# Tuning a minibinder against FliS

The target is the flagellar protein FliS from Alphaproteobacteria.

Target sequence: MNKYVGKQAYRNSAVSTPRIEDAHGAITVCLDTLLHNLKILADGPDQTSELYGKITSKCLTALYILQTSLDFEKGGVISDNLFKLYEYVKYQVLATSKKEAANLDQAIEVVTEITTTWRSIS

Starting minibinder: GPEEVEELLREAEEALENGEAVIAGAYFLLVENEADELAEDEEMRERAREVYARLIPYLDRAEKESPSPRIRREAAFAKEMVTQ

Every structure here is computed, and every gain, loss or lack of change is an estimate rather than a measurement.

## Trial 1: Positions 70 and 78

Changing the binder's Arg70 to Lys and Ala78 to Leu is predicted to boost binding. In helix 4, position 70 trades contact with the target's Phe83 for a salt bridge to Glu87, while the larger Leu78 meets target Leu60 and Thr61 instead of Tyr64. The pose also shifts, bringing binder Val22 against target Ile27 and Ser69. Either replacement could be responsible, and both enter the current lead.

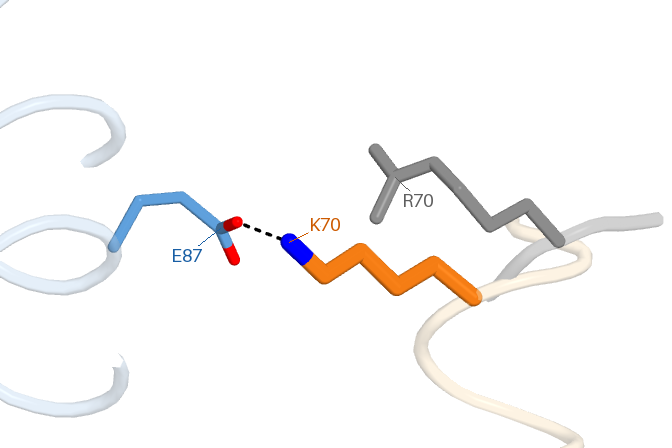
Arg70 to Lys near target Glu87, with the old side chain in gray, the new one in orange and target residues in blue. These views use one predicted model apiece and draw its polar contacts as dashes; the text follows the consensus of the predictions, so the two can differ.

## Trial 2: Positions 27, 32 and 34

With Tyr27 to Phe, Glu32 to Thr and Ala in place of Glu34, all in helix 2, predicted binding is much stronger. Phe27 gives up a hydrogen bond to the backbone of target Ile20 but still rests against that residue, suggesting that the ring matters more than the hydroxyl. Position 32 switches its hydrogen bond from target Ser57 to Lys58, and position 34 has no stable contact either way. All three carry forward, sharing the credit.

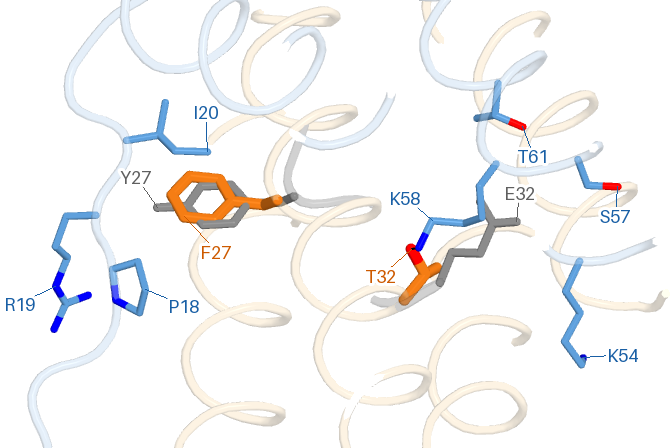
Glu32 to Thr and Tyr27 to Phe, with target Ile20, Ser57 and Lys58.

## Trial 3: Positions 28 and 30

Phe28 to His with Leu30 to Gln ranks far worse than the current lead. Neither residue at 28 holds a steady contact. Leu30 lies against the target's Ile20 and Val29, whereas Gln keeps only Val29 as the binder shifts. A polar amide probably suits this greasy patch poorly, though His28 may also contribute.

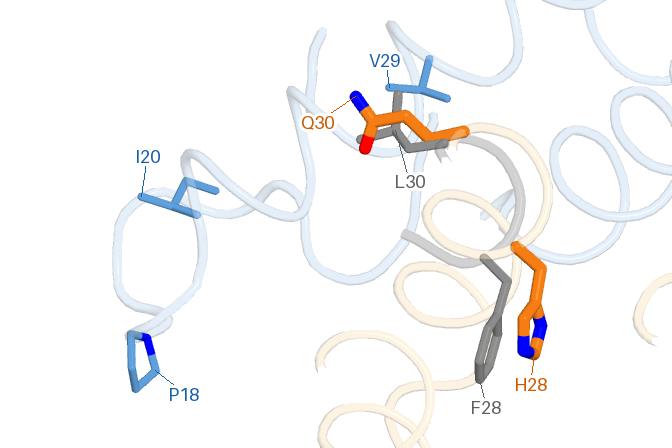
Leu30 to Gln and Phe28 to His, with target Pro18, Ile20 and Val29.

## Trial 4: Position 53

Ala53 to Arg is expected to reduce affinity sharply. This helix 3 alanine has no regular partner on FliS, yet the variant cannot be placed reliably. The contacts offer no explanation, though a long, charged side chain might disturb the binder's own fold.

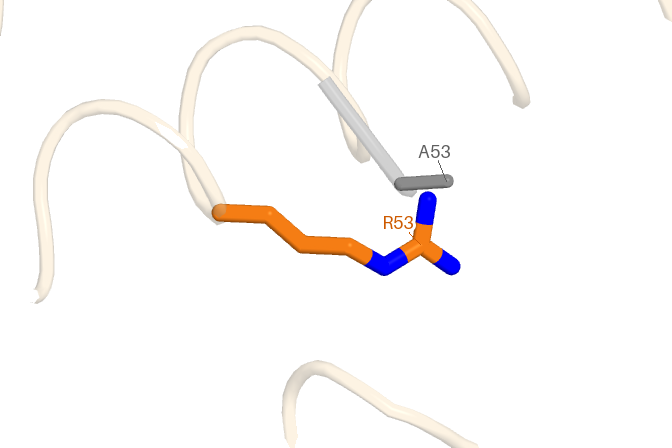
Ala53 to Arg laid onto the earlier pose, with no target residue close enough to draw.

## Trial 5: Position 30

Leu30 to Gln, now alone, is predicted to diminish binding greatly, so His28 is not needed for a large loss. Gln still reaches target Ile20 and Val29, but the pose moves, separating binder Val22 from target Ala26 and binder Ile23 from target Ile20. Touching the same residues is apparently not enough when the side chain is polar.

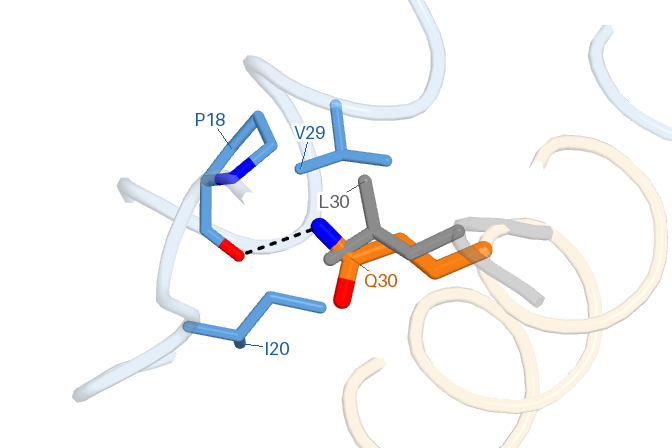
Leu30 to Gln beside target Pro18, Ile20 and Val29.

## Trial 6: Positions 23, 52 and 77

Combining Ile23 to Val, Tyr52 to Glu and Phe77 to Leu makes predicted binding far weaker. Val23 loses the target's Ile20 and Asp22 and only grazes Ser13. Leu77 just brushes target Thr61, where Phe covered Leu60, Thr61 and Tyr64. Glu52 gains a salt bridge to target Lys54 in the shifted pose, but the lost packing plausibly outweighs it.

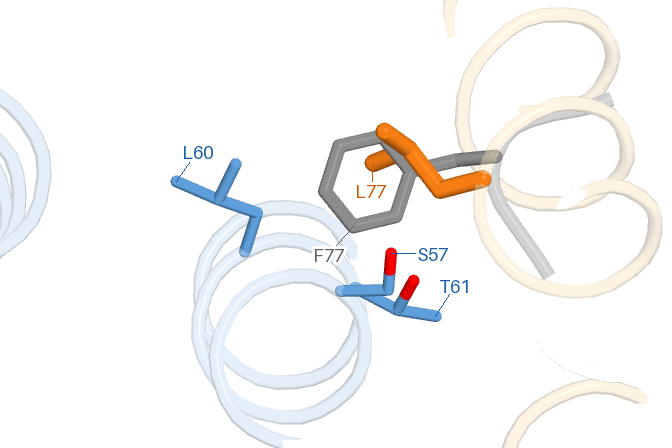
Phe77 to Leu with target Ser57, Leu60 and Thr61.

## Trial 7: Position 71

The design ranks much worse with Ile71 to Phe. In the current lead, Ile71 makes no lasting contact, whereas the ring reaches target Gln67, Thr68 and Phe83. However, the binder moves, losing Lys70's hydrogen bond to the target Thr68 backbone and some helix 2 packing. The added contacts seem to come at the expense of the overall fit.

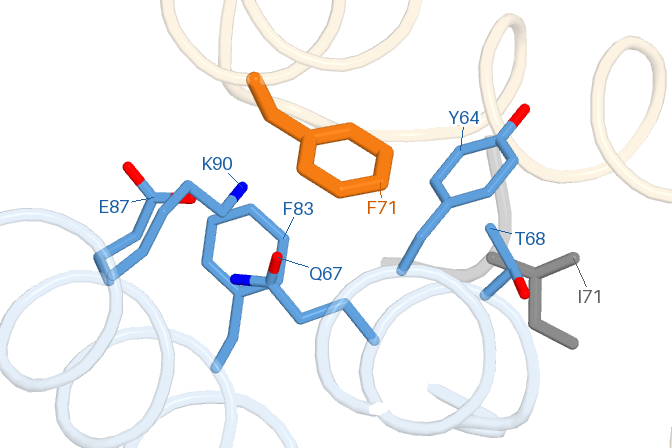
Ile71 to Phe near target Gln67, Thr68 and Phe83.

## Trial 8: Positions 26, 36 and 52

Ala26 to Phe, Asp36 to Arg and Tyr52 to Trp are together expected to reduce affinity severely. No dependable pose emerges, so only the old contacts offer clues. Binder Ala26 nestles against target Ala26 and Val29, where a ring may not fit. Asp36 pairs with target Lys58, which Arg could repel, while Tyr52 only skims that lysine.

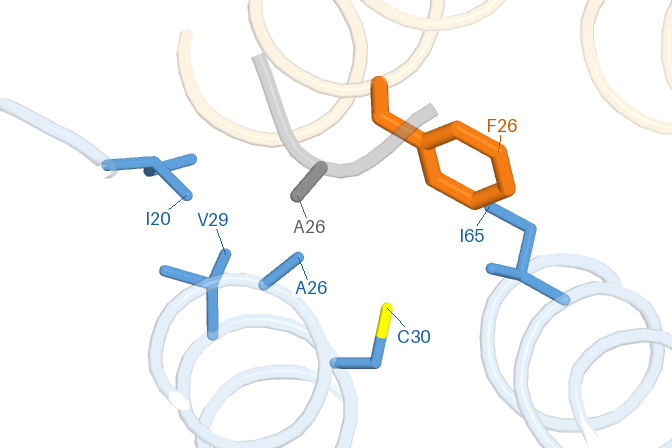
Ala26 to Phe laid onto the earlier pose, among target Ala26, Val29 and Cys30.

## Trial 9: Positions 33, 73 and 77

Predicted binding is much weaker after Asn33 to Val, Arg73 to Glu and Phe77 to Pro. Val33 still touches target Lys58 but cannot make Asn's hydrogen bonds to it and to Thr33. Position 73 loses a faint contact with target Tyr64. Pro77 holds none of Phe's contacts and may distort helix 4. The pose shifts, and the blame cannot be divided.

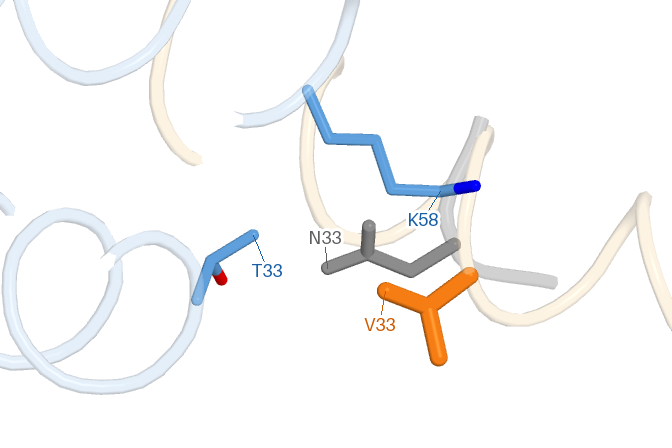
Asn33 to Val beside target Thr33 and Lys58.

## Trial 10: Position 26

On its own, Ala26 to Phe ranks far worse. Again the binder finds no convincing placement, so this replacement could by itself account for trial 8. The space against the target's Ala26 and Val29 likely fits a methyl group but not a ring.

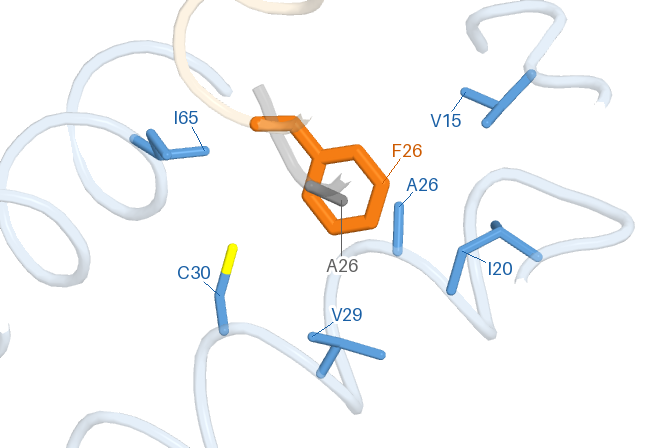
Ala26 to Phe with target Ile20, Ala26, Val29, Cys30 and Ile65.

## Trial 11: Positions 17, 39 and 80

Glu17 to Asp, Ala39 to Gly and Glu80 to Arg are predicted to boost binding, and all join the current lead. None makes steady contact with FliS before or after. Elsewhere, binder Asp36 gains a salt bridge to target Lys54 and binder Phe28 meets target Thr61, while binder Thr32 and Met81 lose contacts. Any benefit appears indirect, and its source is unclear.

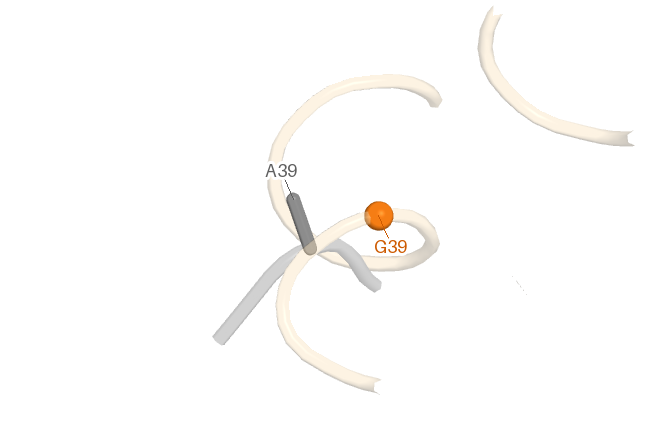
Ala39 to Gly, with no target residue near enough to draw.

## Trial 12: Positions 11 and 81

Pairing Glu11 to Asp with Met81 to Tyr is expected to reduce affinity substantially, and the pose becomes uncertain. Glu11 has no stable target contact, while Met81 leans on target Ser57. A rigid ring may not fit where flexible methionine does, but the two replacements are not tested separately.

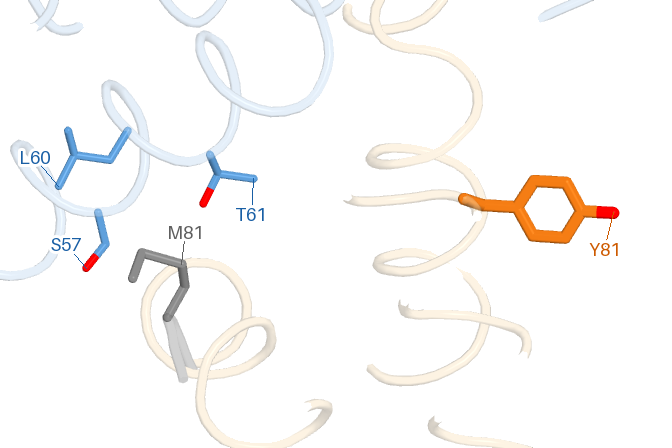
Met81 to Tyr laid onto the earlier pose, near target Ser57, Leu60 and Thr61.

## Trial 13: Position 52

Tyr52 to Leu makes predicted binding far weaker, with no trustworthy pose. The tyrosine only brushes target Lys54 and Lys58, too little to explain such a drop. It may help hold the binder's helices in place.

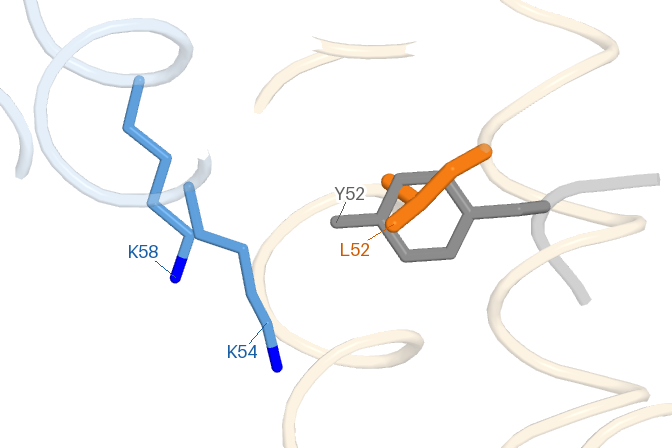
Tyr52 to Leu near target Lys54 and Lys58.

## Trial 14: Position 31

Val31 to Ile ranks better and becomes part of the current lead. Neither side chain steadily touches FliS, so the extra carbon may act by adjusting how helix 2 sits. Binder Thr32 regains its hydrogen bond to target Lys58, and binder Met81 settles against Lys58 and Thr61, although a few other contacts with target Thr61 and Tyr64 disappear.

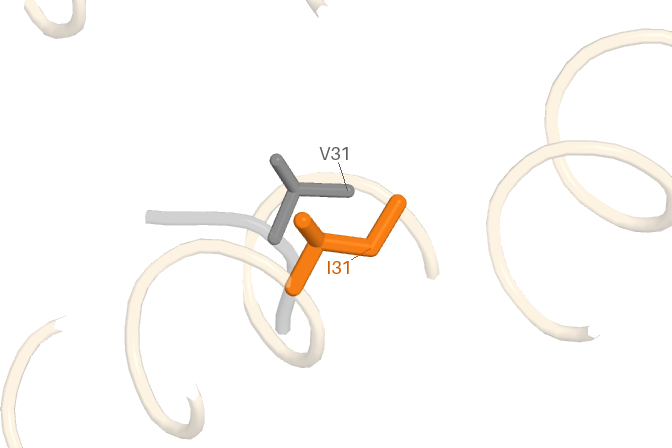
Val31 to Ile, with no target residue within drawing range.

## Trial 15: Position 77

Phe77 to Asn is predicted to diminish binding considerably. Of the target's Leu60, Thr61 and Tyr64, the small amide retains only Tyr64. The pose shifts, and binder Leu30 loses target Ile20. As the Leu and Pro variants hinted, the phenyl ring seems important for covering this patch.

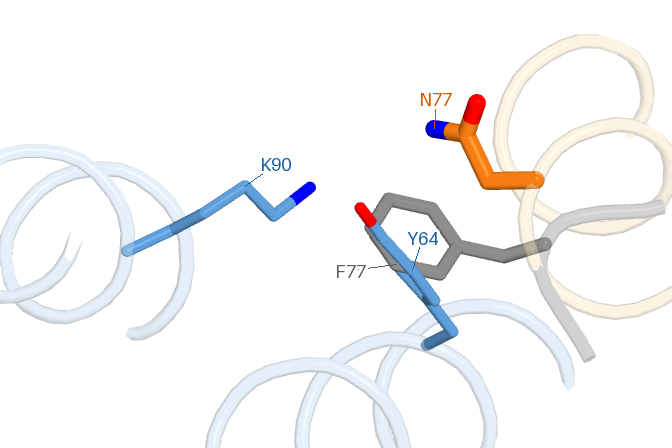
Phe77 to Asn with target Tyr64 and Lys90.

## Trial 16: Positions 26, 70 and 84

Together, Ala26 to Gly, Lys70 to Arg and Gln84 to Arg rank far worse, leaving no reliable pose. Gly removes the methyl that meets target Ala26 and Val29 and may loosen helix 2. The other replacements put at risk Lys70's hydrogen bond to the target Thr68 backbone and Gln84's contact with target Ser57. Which matters most is unresolved.

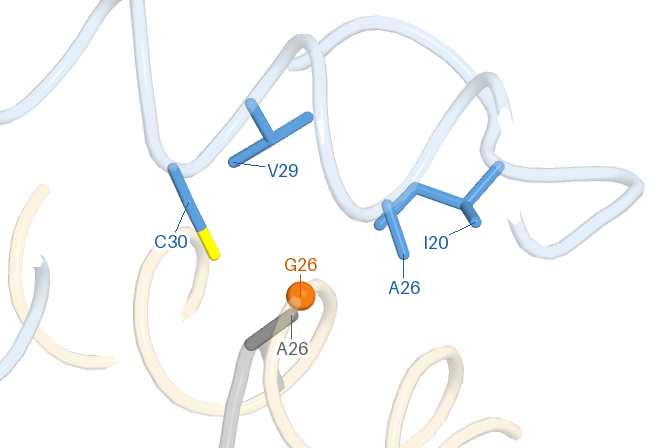
Ala26 to Gly with target Ile20, Ala26, Val29 and Cys30.

## Trial 17: Positions 4, 29 and 77

With Glu4 to Phe, Leu29 to Tyr and Phe77 to Trp, predicted binding is much weaker and the placement doubtful. Glu4 only grazes the target loop from Val15 to Thr17. Leu29, however, sits among target Cys30, Thr33, Ala62 and Ile65, where Tyr may be too bulky. Trp may likewise overfill Phe77's site, though no replacement can be singled out.

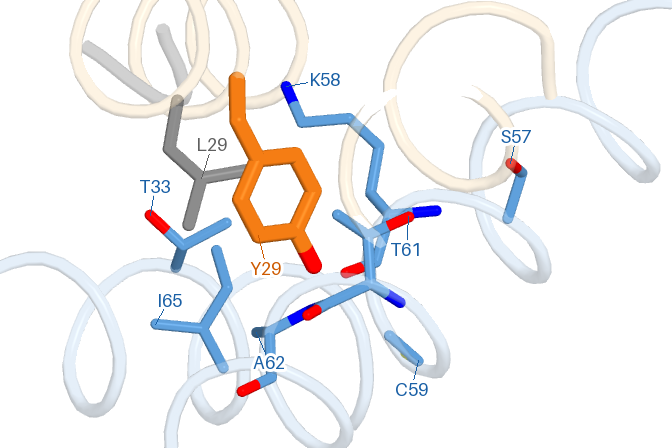
Leu29 to Tyr laid onto the earlier pose, near target Thr33, Ala62 and Ile65.

## What FliS wants from a binder

The best design comes from trial 14 and includes the replacements of trials 1, 2 and 11. It ranks far better than the start, with a confidently predicted interface.

Final sequence: GPEEVEELLREAEEALDNGEAVIAGAFFLLITNAADELGEDEEMRERAREVYARLIPYLDRAEKESPSPKIRREAAFLKRMVTQ

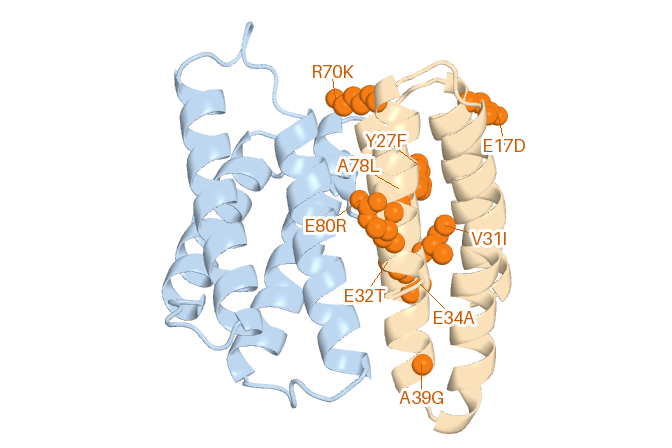
The final complex, with FliS in pale blue, the binder in pale orange and side chains that differ from the start as orange spheres.

The predictions favor a closely fitted nonpolar face on binder helix 2. Val22 and Leu29 cover the target surface around Ile27, Cys30 and Ile65, while Phe27 and Leu30 hold target Ile20 and Ile23 touches target Asp22. Binder position 26 suits a small alanine. Further along, the favored chemistry turns polar: Thr32 and Asn33 hydrogen-bond to target Lys58, and acidic Asp36 pairs with Lys54 and Lys58.

On binder helix 4, the predictions favor Phe77 over target Leu60, Thr61 and Tyr64, flanked by Lys70 at target Thr68 and flexible Met81 near target Ser57. They argue against a ring at binder position 26 or 71 and a polar amide at 30 or 77. They also counsel care with binder Tyr52 and Ala53, where replacements can greatly weaken predicted binding despite little or no contact with FliS.